# Fitting a nanobody to a DUF2922 protein from Dialister

A lysine, set in a loop between a threonine and a serine, supplies the only positive charge of this site on the DUF2922 domain-containing protein from Dialister. The site also takes in a β-strand and part of a helix.

Target sequence: MAKKLQLVFKTAANTTSTVSIENAKEDLTLDEAKTAAAKILPVLTTKSGVEVISFEKAVLTTTTQEVLE

Starting nanobody (VHH): QVQLAETGGGLVQPGGARTLSCAASESIASMYMIGWYRQAPGKPRELVAEILKDVSIRYGDSLKGRFTISRDNAANTVNLQMNNLAPEDTALYYCNALEESDDDYYLYWGQGTQVTVSS

The structures and outcomes here all come from prediction, with no assay behind them. Numbering is sequential along each chain rather than by an antibody scheme. Mutations are always in the nanobody, and each variant is made from and compared with the reference, the best design so far.

## Across the three CDRs

Met33Trp/Asp102Gly ranks lower than the starting design. It puts a bulky ring in CDR1 and removes a charge from CDR3. Neither design can be placed reliably on the target, so contacts cannot explain the difference.

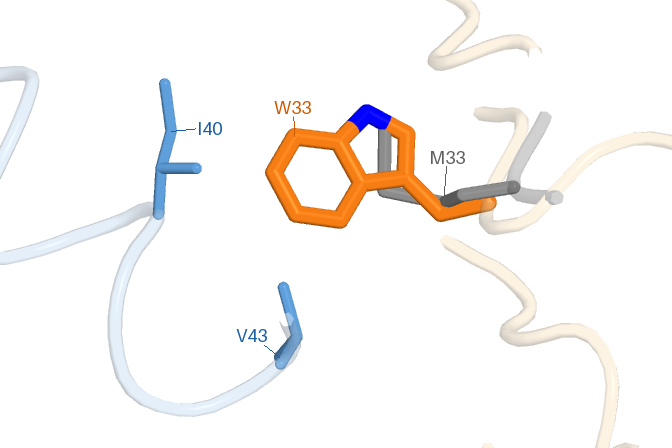
Met33Trp beside target Ile40 and Val43, with the old side chain gray, the new one orange and target residues blue. Throughout, dashed lines are the polar contacts of just the one model drawn; some don't hold up in repeat predictions, and the text doesn't count them.

Arg58Leu/Asp104Glu reduces predicted binding. CDR2 trades a positive charge for a hydrophobic group, and an acidic CDR3 side chain grows longer. The binding mode remains uncertain.

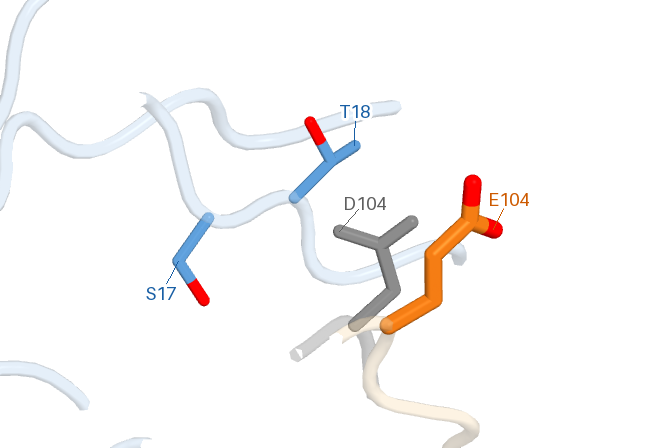
Asp104Glu near target Ser17 and Thr18.

With Tyr32His/Asp103Leu, predicted binding is about unchanged, so the start stays the reference. A smaller ring in CDR1 and one less acid in CDR3 still yield no convincing complex.

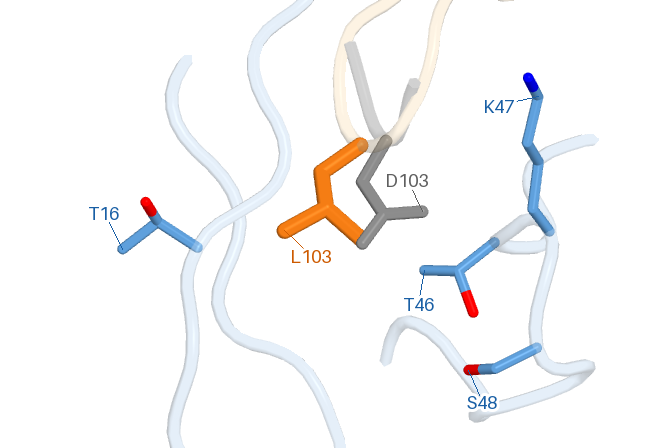
Asp103Leu with target Thr16, Thr46, Lys47 and Ser48.

Asp103Gly/Asp104Glu is expected to be a weaker binder, again with no dependable placement. Both variants containing Glu104 rank lower, but neither tests it alone.

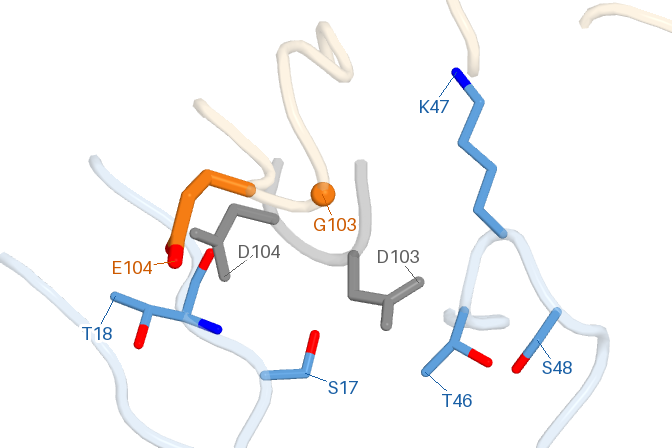
Asp103Gly/Asp104Glu with target Ser17, Thr18 and Thr46 to Ser48.

Asp102Gly alone ranks higher and becomes the reference. A well-defined complex now appears, with CDR3 pairing along the target's strand. Gly102 only grazes target Lys47, so the benefit may come from backbone freedom or from thinning out a run of acidic residues. It also follows that Met33Trp is harmful alongside this glycine.

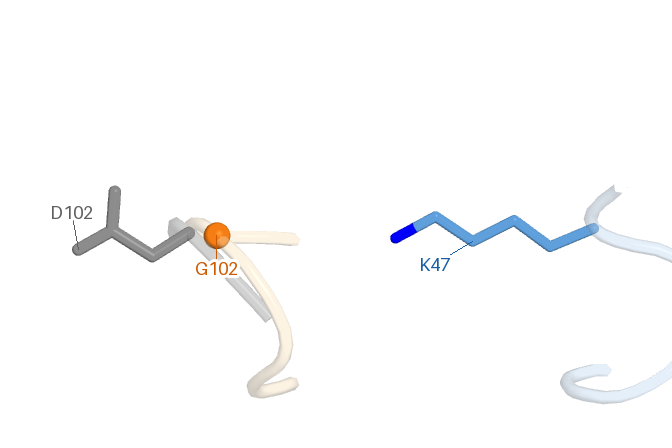
Asp102Gly next to target Lys47.

## The target's helix and strand

Tyr32Pro/Leu107Ile reduces predicted binding. In the reference, Tyr32 rests against target Val43 and hydrogen bonds to its backbone, while Leu107 pairs its backbone with target Ser20 and lies against Ile21. The variant has no clear placement. Proline lacks tyrosine's hydroxyl and isoleucine branches closer to the backbone, so either could be responsible.

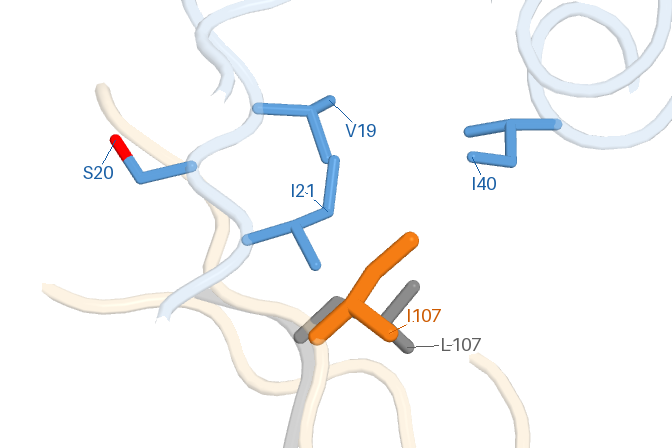
Leu107Ile with target Val19, Ser20, Ile21 and Ile40.

Tyr32Asp/Glu50Arg ranks far lower, and the complex becomes uncertain. The ring against target Val43 gives way to a short acid, and Glu50, which only brushes that valine, becomes a long cation. Crowding a hydrophobic residue with these charges is plausibly costly.

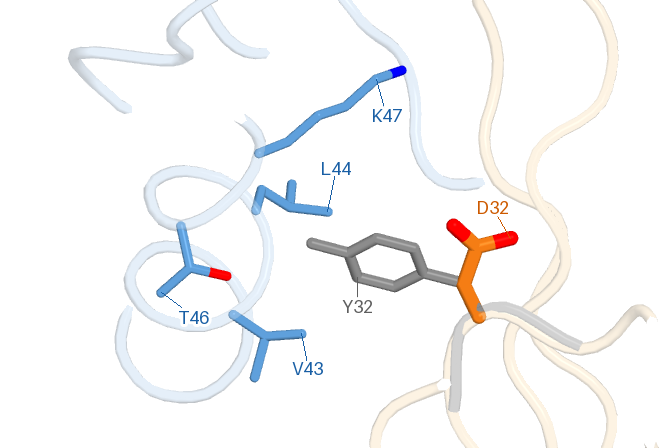
Tyr32Asp laid onto the earlier design's pose, with target Val43, Leu44, Thr46 and Lys47.

Leu98Ile/Leu107Thr is expected to be a much weaker binder. Leu98 lightly contacts target Val19, Val43 and Leu44, and Leu107 covers target Ile21, but no reliable arrangement survives their replacement. Both new side chains are β-branched, and the smaller, polar threonine probably suits Ile21 poorly.

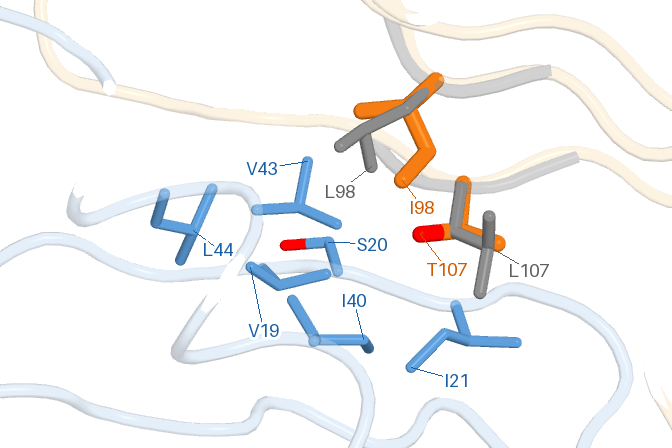
Leu98Ile/Leu107Thr overlaid on the earlier pose, with target Val19, Ile21, Ile40, Val43 and Leu44.

## CDR3 between the strand and the lysine loop

Glu100Arg/Tyr105Phe greatly improves predicted binding and is carried forward. Where Glu100 hardly reaches target Lys47, Arg100 lies along Thr46 and Lys47 and hydrogen bonds to the backbone of Thr45 and Thr46. An acid might look the natural partner for lysine, but this loop seems to offer more to a long side chain that donates hydrogen bonds.

Phe105 keeps the tyrosine's backbone pairing with target Thr18 and Ser20 and its packing against Val19 and Leu44. Elsewhere, nanobody Tyr32, Leu52 and Leu98 settle against target Leu44, Val43 and Ile40, respectively. This variant alone cannot divide the credit between its mutations.

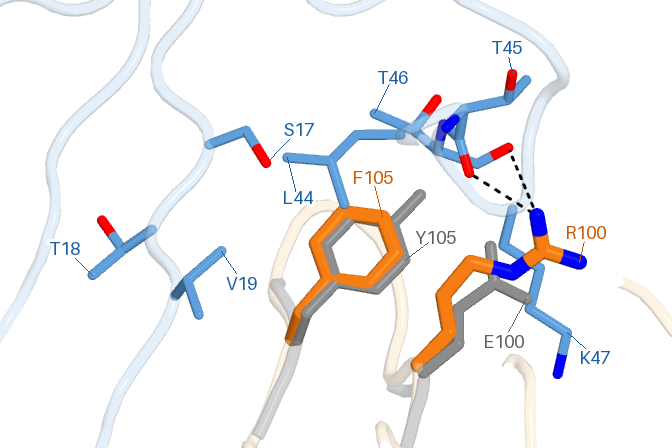
Glu100Arg/Tyr105Phe with target Ser17 to Val19 and Leu44 to Lys47.

Leu52Phe/Arg100Gln ranks about level with the reference and is not kept. Either residue at 52 leans on target Val43. Gln100 retains the bond to the target's Thr45 backbone and the contact with Lys47 but gives up Thr46, and nanobody Tyr32 leaves target Leu44. Glutamine may therefore do most of arginine's job, unless Phe52 is compensating.

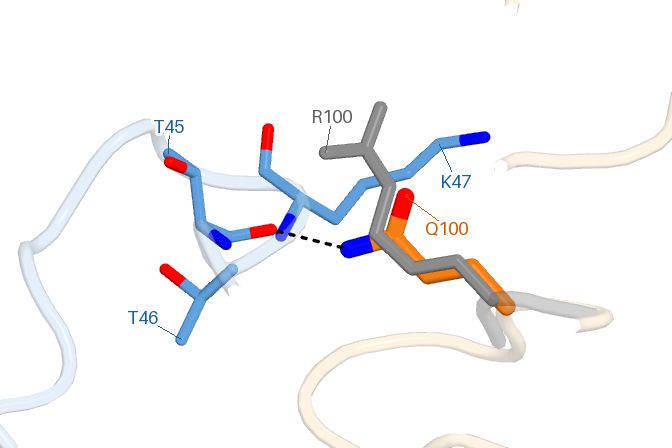
Arg100Gln beside target Thr45, Thr46 and Lys47.

For Leu98Asn/Phe105Trp, predicted binding is sharply reduced, with no trustworthy complex. A polar amide replaces the leucine against target Ile40, and tryptophan may be too large for the space by target Val19 and Leu44.

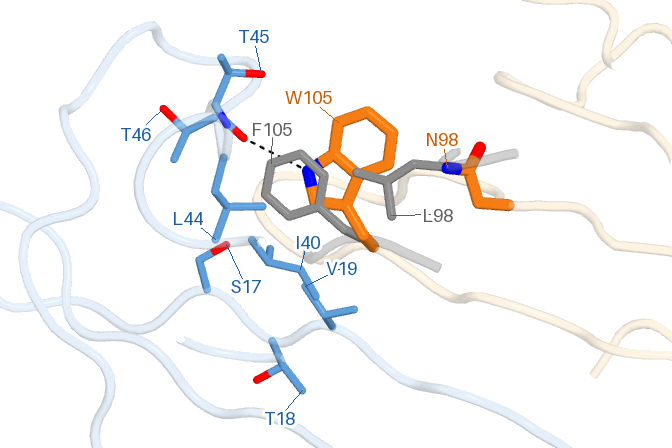
Leu98Asn/Phe105Trp with target Val19, Ile40 and Leu44.

Arg100Lys/Phe105Leu ranks far lower and cannot be placed with confidence. Lysine keeps the charge but lacks the branched guanidinium suited to bonding with the target's Thr45 and Thr46 backbone. Leucine stays hydrophobic but offers target Val19 and Leu44 less surface. Either loss could matter.

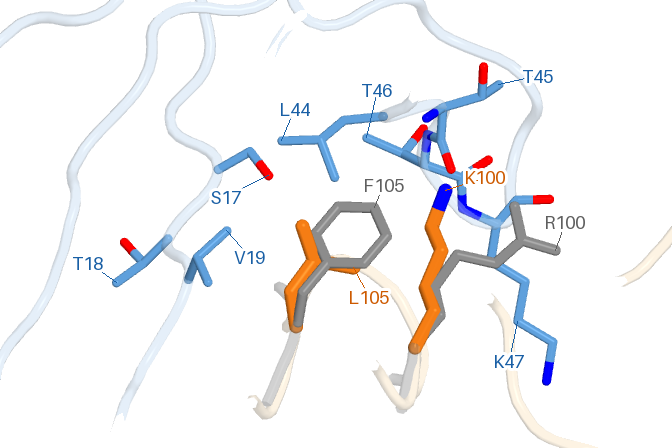
Arg100Lys/Phe105Leu laid onto the earlier pose, with target Val19 and Leu44 to Lys47.

Leu98Met/Phe105Met is expected to bind much more weakly. The packing against target Ile40, Val19 and Leu44 is no longer reliably modelled. Since both replacements are nonpolar, shape appears to matter at one or both positions.

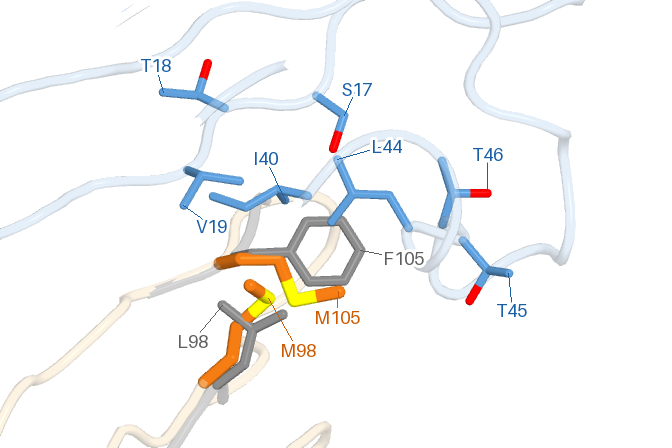
Leu98Met/Phe105Met near target Val19, Ile40 and Leu44.

Arg100Asn/Phe105Met greatly reduces predicted binding and leaves the binding mode unresolved. Asparagine may be too short to reach the target's Thr45 backbone, although the loss of the ring at 105 could account for the result by itself.

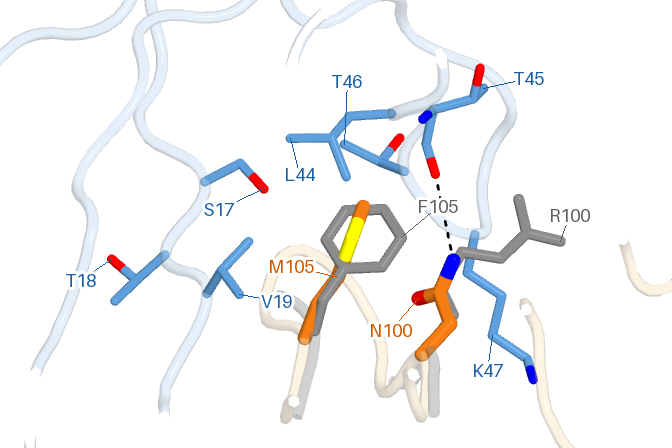
Arg100Asn/Phe105Met with target Val19 and Leu44 to Lys47.

## CDR1 and the end of the helix

Tyr32Leu/Glu99Ala is expected to be a stronger binder and becomes the reference. Leu32 only skims target Val43, Leu44 and Thr45, giving up tyrosine's packing and its bonds to the Val43 and Thr45 backbone. Position 99 has no lasting target contact before or after. Nanobody Leu98 also loses target Ile40, and Arg100 loses its bond to target Thr46.

In exchange, nanobody Asp103 gains hydrogen bonds to the backbone of target Lys47 and Ser48 and to the Ser48 side chain. A carboxylate suits backbone NH groups and a hydroxyl, so better seating of CDR3 may explain the gain, though neither mutation is isolated.

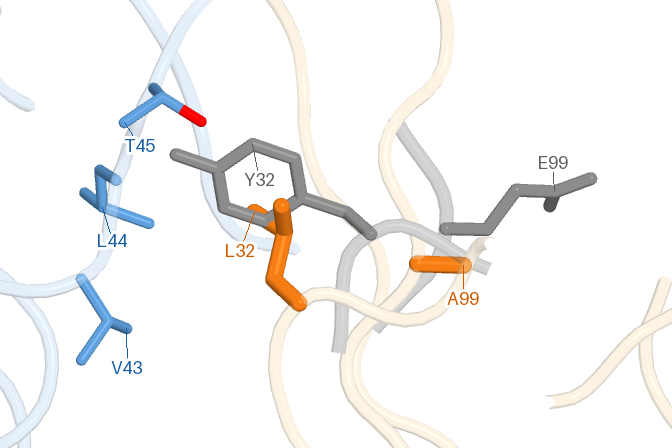
Tyr32Leu/Glu99Ala with target Val43, Leu44 and Thr45.

Ile28Val leaves predicted binding essentially unchanged and is not retained. Neither side chain makes steady contact with the target, which fits the small effect of trimming one carbon.

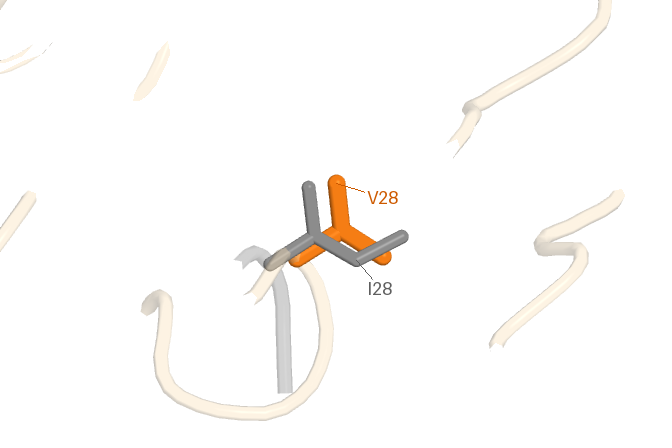
Ile28Val, with no target residue close enough to draw.

## Side chains along the paired strand

Phe105Asn ranks far lower. Asn105 keeps the backbone pairing and the contact with target Val19 and Leu44, and even adds hydrogen bonds to Ser17 and the Thr18 backbone. However, it loses the packing against target Thr45 and Thr46 that Phe105 makes in the current reference. Nanobody Arg100 also lets go of those threonines, and Gly102 loses its backbone bond with target Lys47. The ring seems to hold CDR3 against the loop, and extra polar contacts do not replace it.

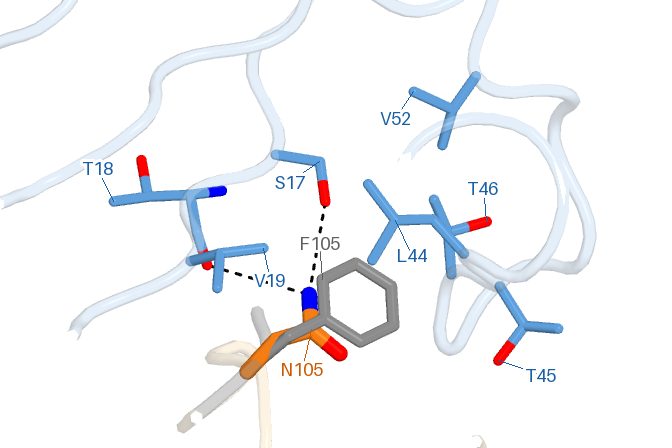
Phe105Asn among target Ser17 to Val19, Leu44 to Thr46 and Val52.

With Glu50Tyr/Leu107Thr, predicted binding falls steeply and the placement becomes doubtful. Glu50 has no steady contact to lose, though tyrosine adds bulk, whereas Leu107 sits against target Ile21. Both variants containing Thr107 drop heavily, which casts suspicion on it without isolating it.

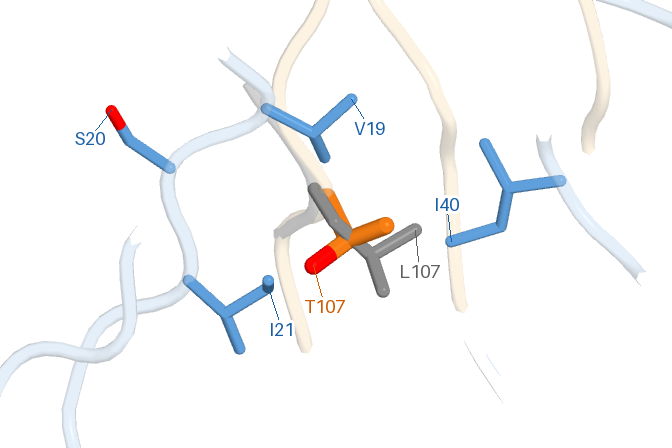
Leu107Thr overlaid on the earlier pose, with target Val19, Ser20, Ile21 and Ile40.

Phe105Tyr, which restores the starting residue, is expected to be a much weaker binder. Strand pairing and contact with target Val19 and Leu44 persist, but the ring no longer meets Thr45 and Thr46. Nanobody Arg100 and Asp103 come off target Thr46, and Gly102 loses its bond with target Lys47. The only addition is a hydroxyl, which presumably has no room when the loop sits close. This suggests that Tyr105Phe contributes to the earlier joint gain.

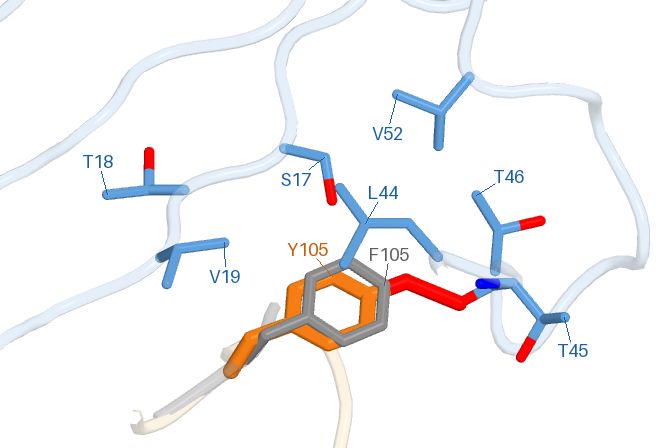
Phe105Tyr among target Ser17 to Val19, Leu44 to Thr46 and Val52.

## The whole interface

The best design is Tyr32Leu/Glu99Ala/Glu100Arg/Asp102Gly/Tyr105Phe, which ranks far higher than the start and has a confidently predicted interface.

Final sequence: QVQLAETGGGLVQPGGARTLSCAASESIASMLMIGWYRQAPGKPRELVAEILKDVSIRYGDSLKGRFTISRDNAANTVNLQMNNLAPEDTALYYCNALARSGDDFYLYWGQGTQVTVSS

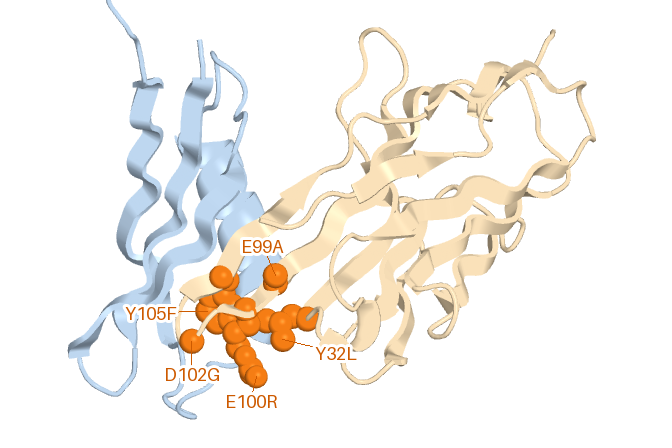
The final complex, with the target pale blue, the nanobody pale orange and side chains that differ from the start as orange spheres.

The predictions favor a CDR3 that grips both strand and loop. Along the strand, the backbones of nanobody Phe105 and Leu107 pair with the target's Thr18 to Ser20 stretch, Asp104 bonds to the target's Thr18 backbone, and Tyr106 rests on target Ser20. The clearest preference is for phenylalanine at 105, bridging target Val19 and Leu44 to Thr46. Leucine appears to suit 107, against target Ile21, and a hydrophobic residue at 52 covers target Val43.

At the loop, the predictions favor glycine at 102 and, less certainly, a long hydrogen bond donor at 100 (arginine, perhaps glutamine) and aspartate at 103 facing target Lys47 and Ser48.

They argue directly against tyrosine or asparagine at 105 and tryptophan at 33. On the weaker evidence of paired mutations, they also disfavor tryptophan or aliphatic residues at 105, β-branched residues at 107, proline or aspartate at 32, large residues at 50 and replacements for Leu98.